Researcher: The target is a DUF2383 domain-containing protein from Bacillaceae: MENTVKELNEFLKGHYMAIHGYESLIQHIDNDEVKNAFQSIQQNHKEHASKVAERIQDIGGEPLDGVGVVGSIVETFNNFKDAKMTDEDLINKACEAEDRGIAMSEEVVRGDLDNESLQLIKSILTEDRLHVSELHKLKERH

The starting binder is a nanobody: QVQLVESGGGLVQAGGSLRLSCAASGSISNFLYMGWYRQAPGKQRELVAAISGGGLIAYADSVKGRFTLSRDNAKNTVYLQMNSLKPEDTAVYYCNVRQIKGYWGQGTQVTVSS

Predicted structure:
């Protein structure tokens, strides 16, 4: 149970990082279609974070709070903002960040999770992979 | 602003088949994904199958090989073909479209008797 809480909190941390990263991208995106897609993905990550936090509570753990989580995605993006990034550049940043997050989350799935927690994480990852598919579609059009 | 009309649920014996359909209307361009979730009594709602705006189709592990999601773009309709049904598949099945927020159908009951 203590290892399960640790694994779920690592997964939760990834979603908080995504939420912050998308906020930065949304603030810089010009095209409304891309902005709406980024907003949709950010909202879905917020919902994922809520579900994971609730699961952690249900098994007697304390979920990480999103305050003060400063992800490498946010720091990396801020280093690029002065380069006058195009919408295509921003979409590429989102794709790269989602791919890294999925890869890290797949390691959590291979860890020692109880069956209920594992099914929750797998469902969330399935939705996250759908995000990447939509981002690739946007990249081809922009 | 999106309206979802579900059909195709019912009672079926184990090993049987059902086909669910969900016709979507309204402003459904630029969706993140659409598909099917299910909720059995006392269980959390779970993803069954979905297709992204980019065309990726994903399935829950428990239904892979038995369920097939397809989409008719001209009619904005998704179908879930459910074969080799098991009592464990008994649930209310909900159509879902994800844009900035999620839109849900009212649900259709699928009951699989042993």
């Amino acid at each position: 149970m203590e290892n399960t809480v640790k694994e779920l909190n690592e997964f939760l941390k990834g979603h908080y990082m995504a939420i912050h990263g998308y906020e930065s991208l949304i603030q810089h995106i010009d095209n409304d279609e891309v902005k709406n897609a980024f907003q949709s993905i950010q909202q879905n990550h917020k919902e994922h974070a809520s579900k994971v936090a609730e699961r952690i509570q249900d098994i007697g753990g304390e979920p990480l709070d999103g305050v003060g989580v400063v992800g490498s995605i946010v720091e990396t993006f801020n280093n690029f903002k002065d380069a006058k990034m195009t919408d295509e550049d921003l979409i590429n940043k989102a794709c790269e960040a989602e791919d890294r997050g999925i890869a890290m989350s797949e390691e959590v799935v291979r860890g020692d999770l109880d069956n209920e927690s594992l099914q929750l994480i797998k469902s969330i990852l399935t939705e996250d992979r759908l995000h990447v598919s939509e981002l690739h579609k946007l990249k081809e059009r922009h | 602003q999106v309206q979802l009309v579900e059909s195709g649920g019912g009672l079926v014996q184990a090993g049987g088949s059902l086909r669910l359909s969900c016709a979507a209307s309204g402003s459904i361009s630029n969706f993140l994904y659409m598909g099917w979730y299910r909720q059995a009594p006392g269980k959390q709602r779970e993803l069954v199958a979905a297709i992204s705006g980019g065309g990726l189709i994903a399935y829950a592990d428990s239904v892979k090989g038995r369920f097939t999601l397809s989409r008719d773009n001209a009619k904005n309709t998704v179908y879930l073909q459910m074969n080799s049904l098991k009592p464990e598949d008994t649930a209310v099945y909900y159509c879902n479209v994800r844009q900035i927020k999620g839109y849900w159908g009212q649900g259709t009951q699928v009951t699989v008797s042993s």

Where do they meet?

Modeller: On a helical face of the target, with Asn36 to Glu47 on one side and Leu120 to Lys137 on the other. Charged and polar residues there mix with hydrophobic ones such as Ile41 and Leu130. Numbering runs sequentially along each chain, without an antibody scheme. All the structures and binding effects here are computed predictions, not laboratory measurements.

Researcher: With the starting nanobody as the baseline, what does A58W+Q99H do?

Modeller: Computed binding goes down sharply. The binder's Ala58 in CDR2 grazes target Thr126 and Leu130, while its Gln99 in CDR3 makes a backbone hydrogen bond to target Ser40. After the swaps, the nanobody cannot be placed reliably. Tryptophan may be too bulky, but either swap could be responsible.

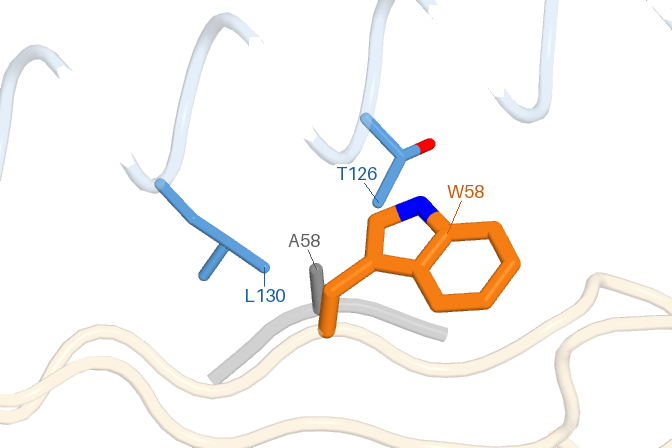
A58W beside target Thr126 and Leu130, with the old side chain gray, the new one orange and target residues blue. Each close-up shows one of several predicted models, with close polar atoms joined by dashes; only those that persist from model to model count as bonds in the text.

Researcher: What about F31W, in CDR1?

Modeller: That design is inferior by the score. Phenylalanine only brushes target Glu134, and the larger tryptophan finds no consistent partner. So small a contact change does not readily explain the loss.

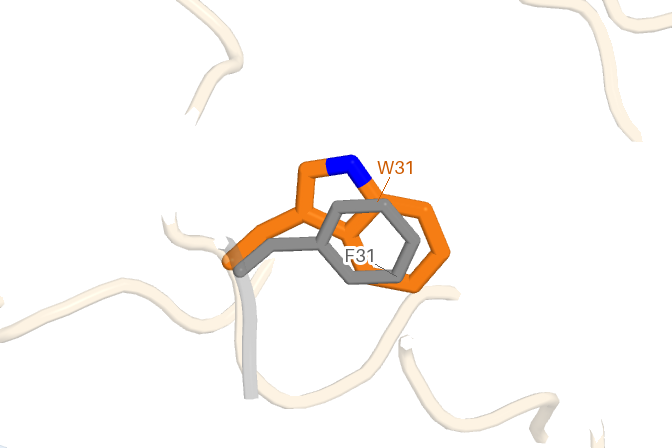
F31W, with no target residue near enough to be drawn.

Researcher: And G53S+G54D, in CDR2?

Modeller: Predicted binding is much weaker. The binder's Gly53 and Gly54 make backbone hydrogen bonds to target Lys137 and Glu134, respectively, and the new design has no dependable placement. Added side chains may strain the turn, or aspartate may repel Glu134; the two swaps cannot be separated here.

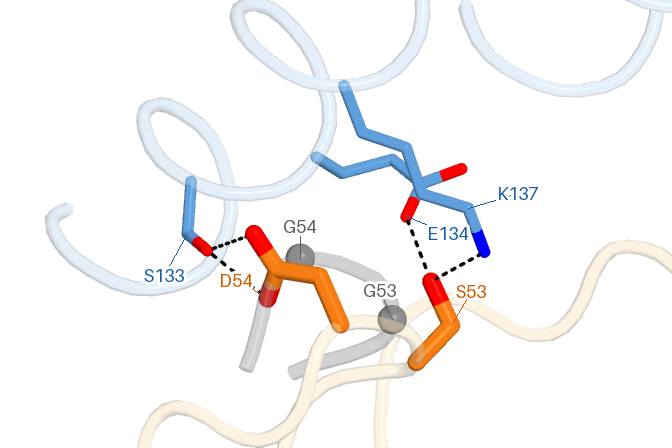
G53S+G54D with target Ser133, Glu134 and Lys137.

Researcher: How does G54N fare alone?

Modeller: Computed binding goes down. Asparagine rests against target Lys137, but the backbone hydrogen bond to target Glu134 disappears, as does the packing of binder Ser52 against target Leu130. Even an uncharged side chain of this size seems to shift the loop.

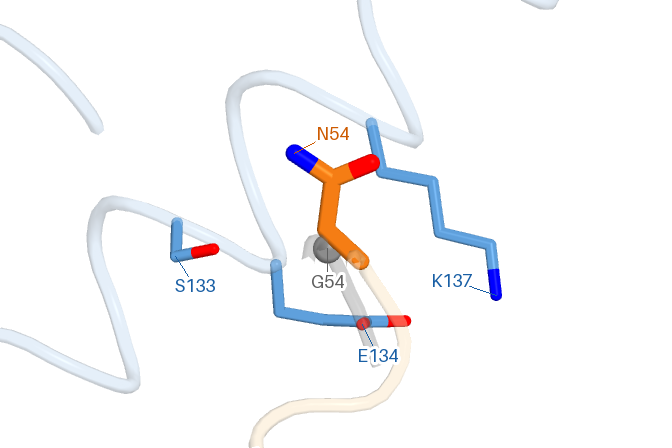
G54N near target Ser133, Glu134 and Lys137.

Researcher: What happens with Y33I+L56P?

Modeller: It is far inferior by the score. In the baseline, CDR1's Tyr33 hydrogen-bonds to target Glu127 and lies against it and Leu130, while CDR2's Leu56 covers target Arg129, Leu130 and Ser133. No convincing complex emerges with the swaps. Losing the aromatic ring could matter, as could proline's constraint on the backbone.

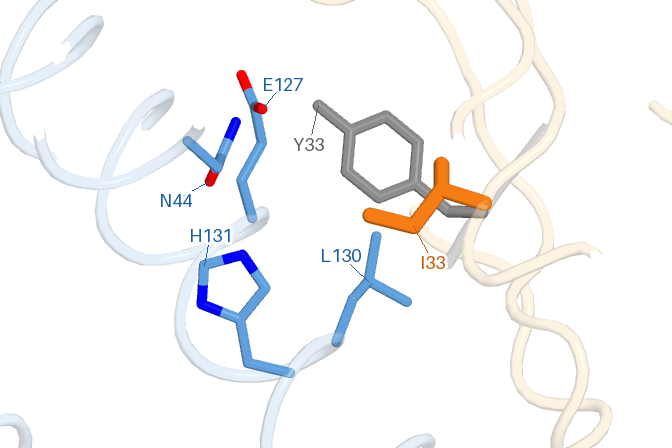
Y33I among target Asn44, Glu127, Leu130 and His131.

Researcher: What does G53E give?

Modeller: Weaker predicted binding. Glycine's backbone bonds to target Lys137, whereas the glutamate design's position is uncertain. Although an acid could pair with that lysine, target Glu134 is also close, and the turn may need glycine's flexibility.

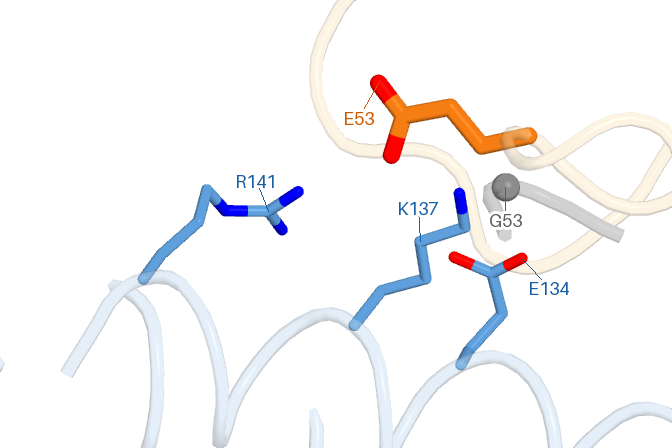
G53E with target Glu134, Lys137 and Arg141.

Researcher: And R98Q, in CDR3?

Modeller: Computed binding goes down steeply. Arginine forms a salt bridge with target Glu47, which neutral glutamine cannot do, and the design no longer docks with confidence. That charge pair is probably an anchor.

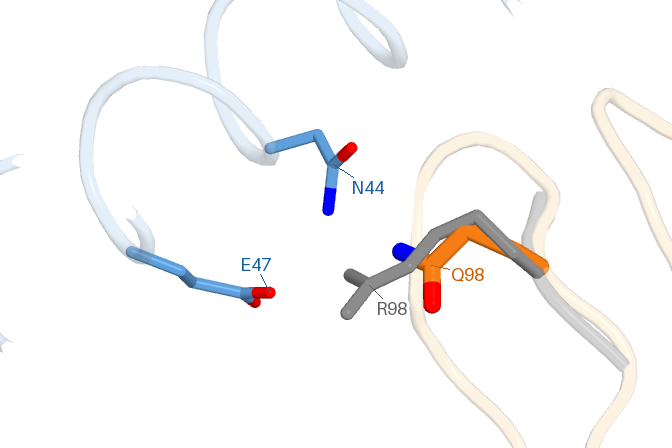
R98Q facing target Asn44 and Glu47.

Researcher: How does N30G compare?

Modeller: It is inferior by the score. This CDR1 asparagine leans on target Glu33, while glycine makes no lasting contact. The cost may come from that missing contact or from a looser loop.

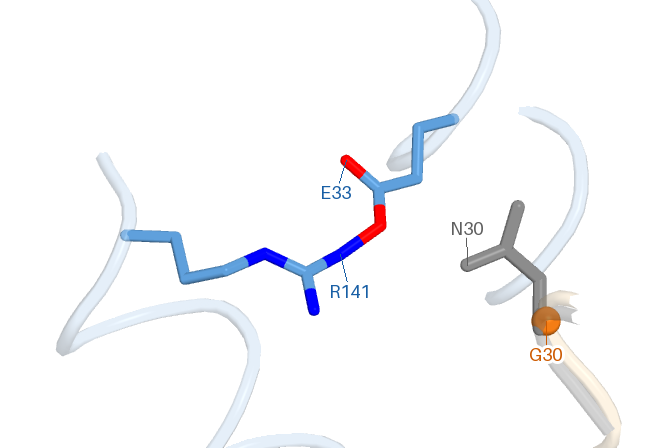
N30G with target Glu33 and Arg141.

Researcher: What about G54D+L56E?

Modeller: Predicted binding is far weaker. The baseline has glycine's backbone bond to target Glu134 and leucine's packing around target Leu130; this design has no trustworthy arrangement. Two new acids near Glu134 and the loss of a hydrophobic side chain are plausible causes, though neither swap is isolated.

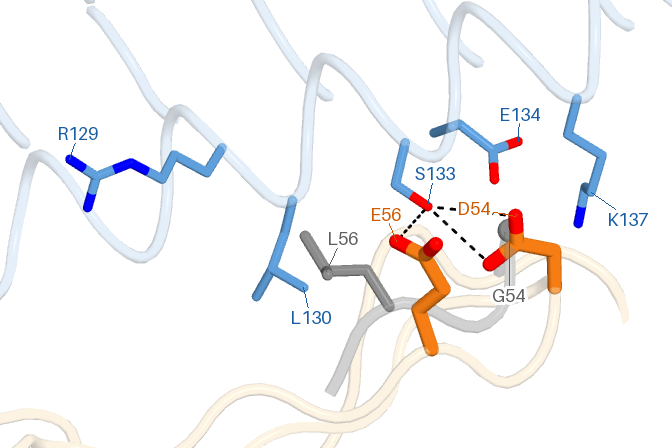
G54D+L56E beside target Arg129, Leu130, Ser133, Glu134 and Lys137.

Researcher: What does S52F do, in CDR2?

Modeller: Computed binding goes down a long way. The small serine fits against target Leu130 and hydrogen-bonds to target Ser133. Phenylalanine leaves the docking unresolved, probably because its ring lacks room and cannot make that bond.

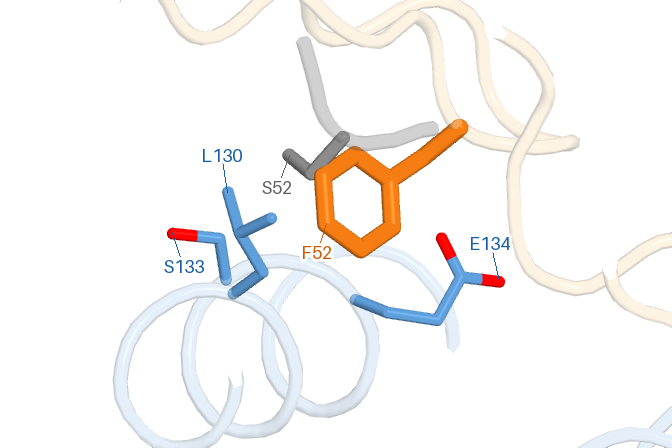
S52F with target Leu130, Ser133 and Glu134.

Researcher: And S52Y?

Modeller: This design is also far inferior by the score, and its placement is just as unresolved. Tyrosine has a hydroxyl, but at the tip of a large ring, where it presumably cannot replace serine's short link to target Ser133. Both aromatic swaps suggest a tight space.

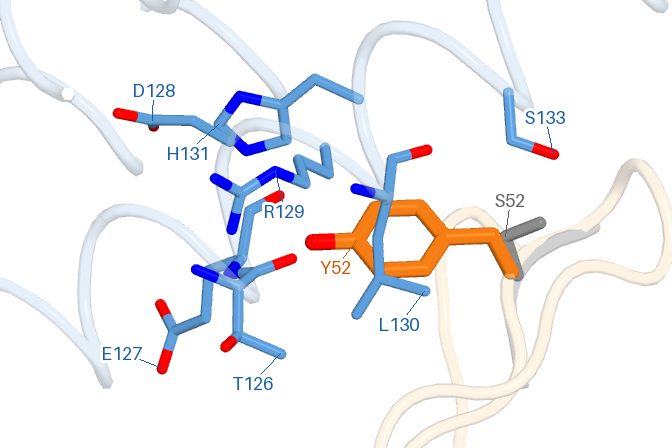
S52Y laid onto the baseline's pose, with target residues including Glu127, Leu130 and Ser133.

Researcher: How does Q99M fare?

Modeller: Predicted binding is stronger, and this design becomes the baseline. Glutamine's backbone hydrogen bond to target Ser40 gives way to a glancing contact from methionine. The new side chain is similar in length and less polar, but the contacts do not explain the gain.

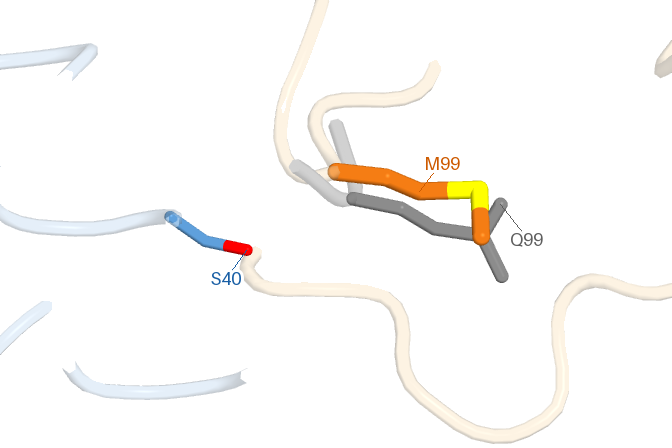
Q99M next to target Ser40.

Researcher: What happens with Y33F+G54A?

Modeller: Computed binding goes up, so both swaps join Q99M in the baseline. Before them, binder Tyr33 hydrogen-bonds to target Asn44 and Glu127. Phenylalanine gives up those bonds but sits against both residues and target Leu130. Alanine keeps the backbone bond to target Glu134, which asparagine loses, and adds contact with target Lys137. Binder Ser52 loses its packing with Leu130. The retained ring and small added methyl may fit well, but neither swap can take the credit alone.

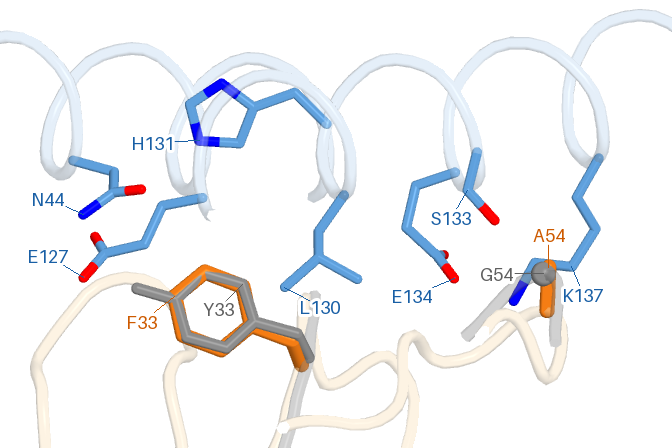
Y33F+G54A with target residues including Asn44, Glu127, Leu130, Glu134 and Lys137.

Researcher: What about M99K?

Modeller: Predicted binding is essentially unchanged, and the baseline keeps Met99. Lysine, like methionine, only skims target Ser40, while binder Ser52 regains its packing with target Leu130. So little contact may be why a charge is tolerated here.

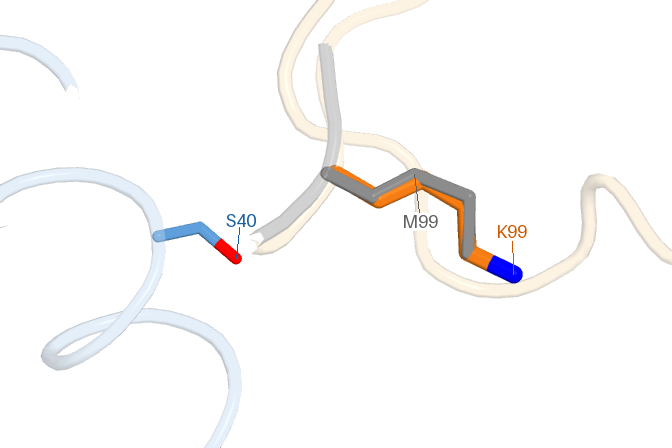
M99K beside target Ser40.

Researcher: And A58I?

Modeller: It is about level by the score, so the baseline keeps Ala58. Where alanine just reaches target Thr126 and Leu130, isoleucine presses against both and against target Arg129. Binder Glu46 gains a hydrogen bond to target Gln119, but binder Asp61 loses its salt bridge to target Lys122. These changes may cancel out.

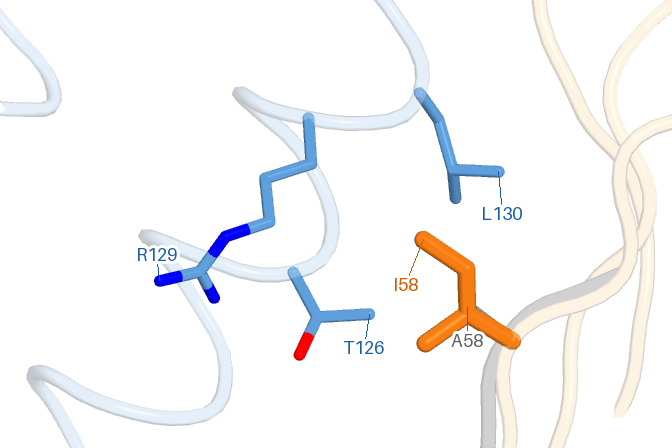
A58I with target Thr126, Arg129 and Leu130.

Researcher: What does G102S do, in CDR3?

Modeller: The design is superior by the score and becomes the baseline. Glycine has no regular contact with the target, whereas serine lightly meets target Glu47. That is thin support for the gain; serine might also steady the loop carrying binder Arg98.

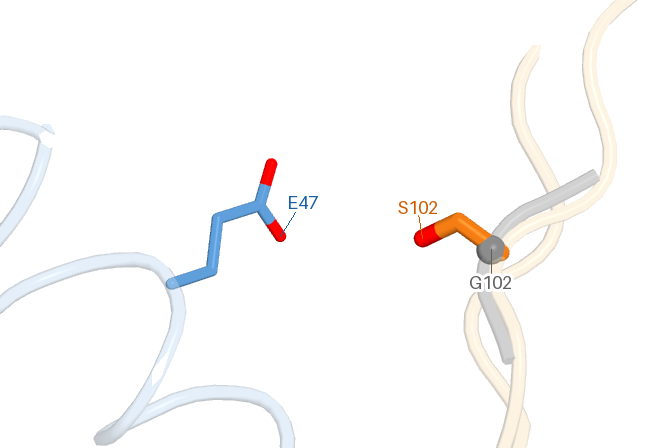
G102S near target Glu47.

Researcher: Which design is best overall?

Modeller: The one carrying Y33F+G54A+Q99M+G102S. Its predicted binding is far stronger than the starting nanobody's, and its interface is modelled with confidence.

Its sequence is: QVQLVESGGGLVQAGGSLRLSCAASGSISNFLFMGWYRQAPGKQRELVAAISGAGLIAYADSVKGRFTLSRDNAKNTVYLQMNSLKPEDTAVYYCNVRMIKSYWGQGTQVTVSS

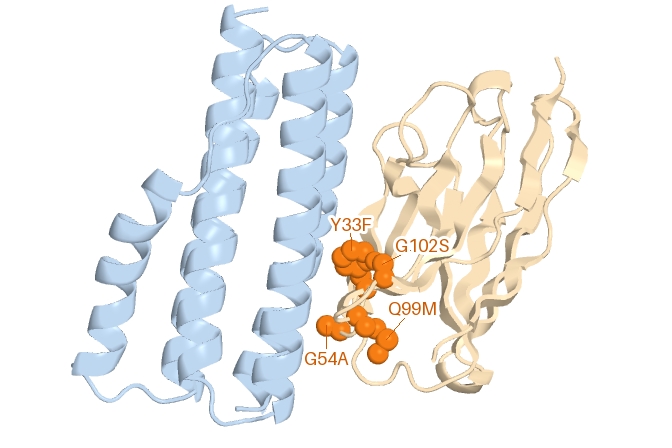
The whole final complex, with the target pale blue, the binder pale orange and the side chains that differ from the start as orange spheres.

Researcher: So what does this target want from a binder?

Modeller: The predictions favor arginine at binder position 98, paired with target Glu47, and a small hydrogen-bonding serine at 52, facing target Ser133. They also appear to favor an aromatic ring at 33 over target Glu127 and Leu130, with no need for its hydroxyl. The CDR2 turn does best kept compact, with Gly53 and Ala54 offering backbone bonds to target Glu134. In CDR3, methionine or lysine suits 99, and serine suits 102.

Several unswapped binder residues also carry the final interface, though alternatives are untested. Hydrophobic Leu32 lies against target Ile41 and His131, and Ile100 against target Asn36 and Gln39. From the framework, Tyr37 bonds to target Glu127, Leu47 meets target Thr126, and Asp61 pairs with target Lys122.

On the binder, the predictions disfavor aromatic rings at 52, glutamate at 53, asparagine at 54, losing the charge at 98, glycine at 30 and tryptophan at 31. Aspartate at 54, proline or glutamate at 56 and tryptophan at 58 also look risky, although that evidence comes only from paired swaps.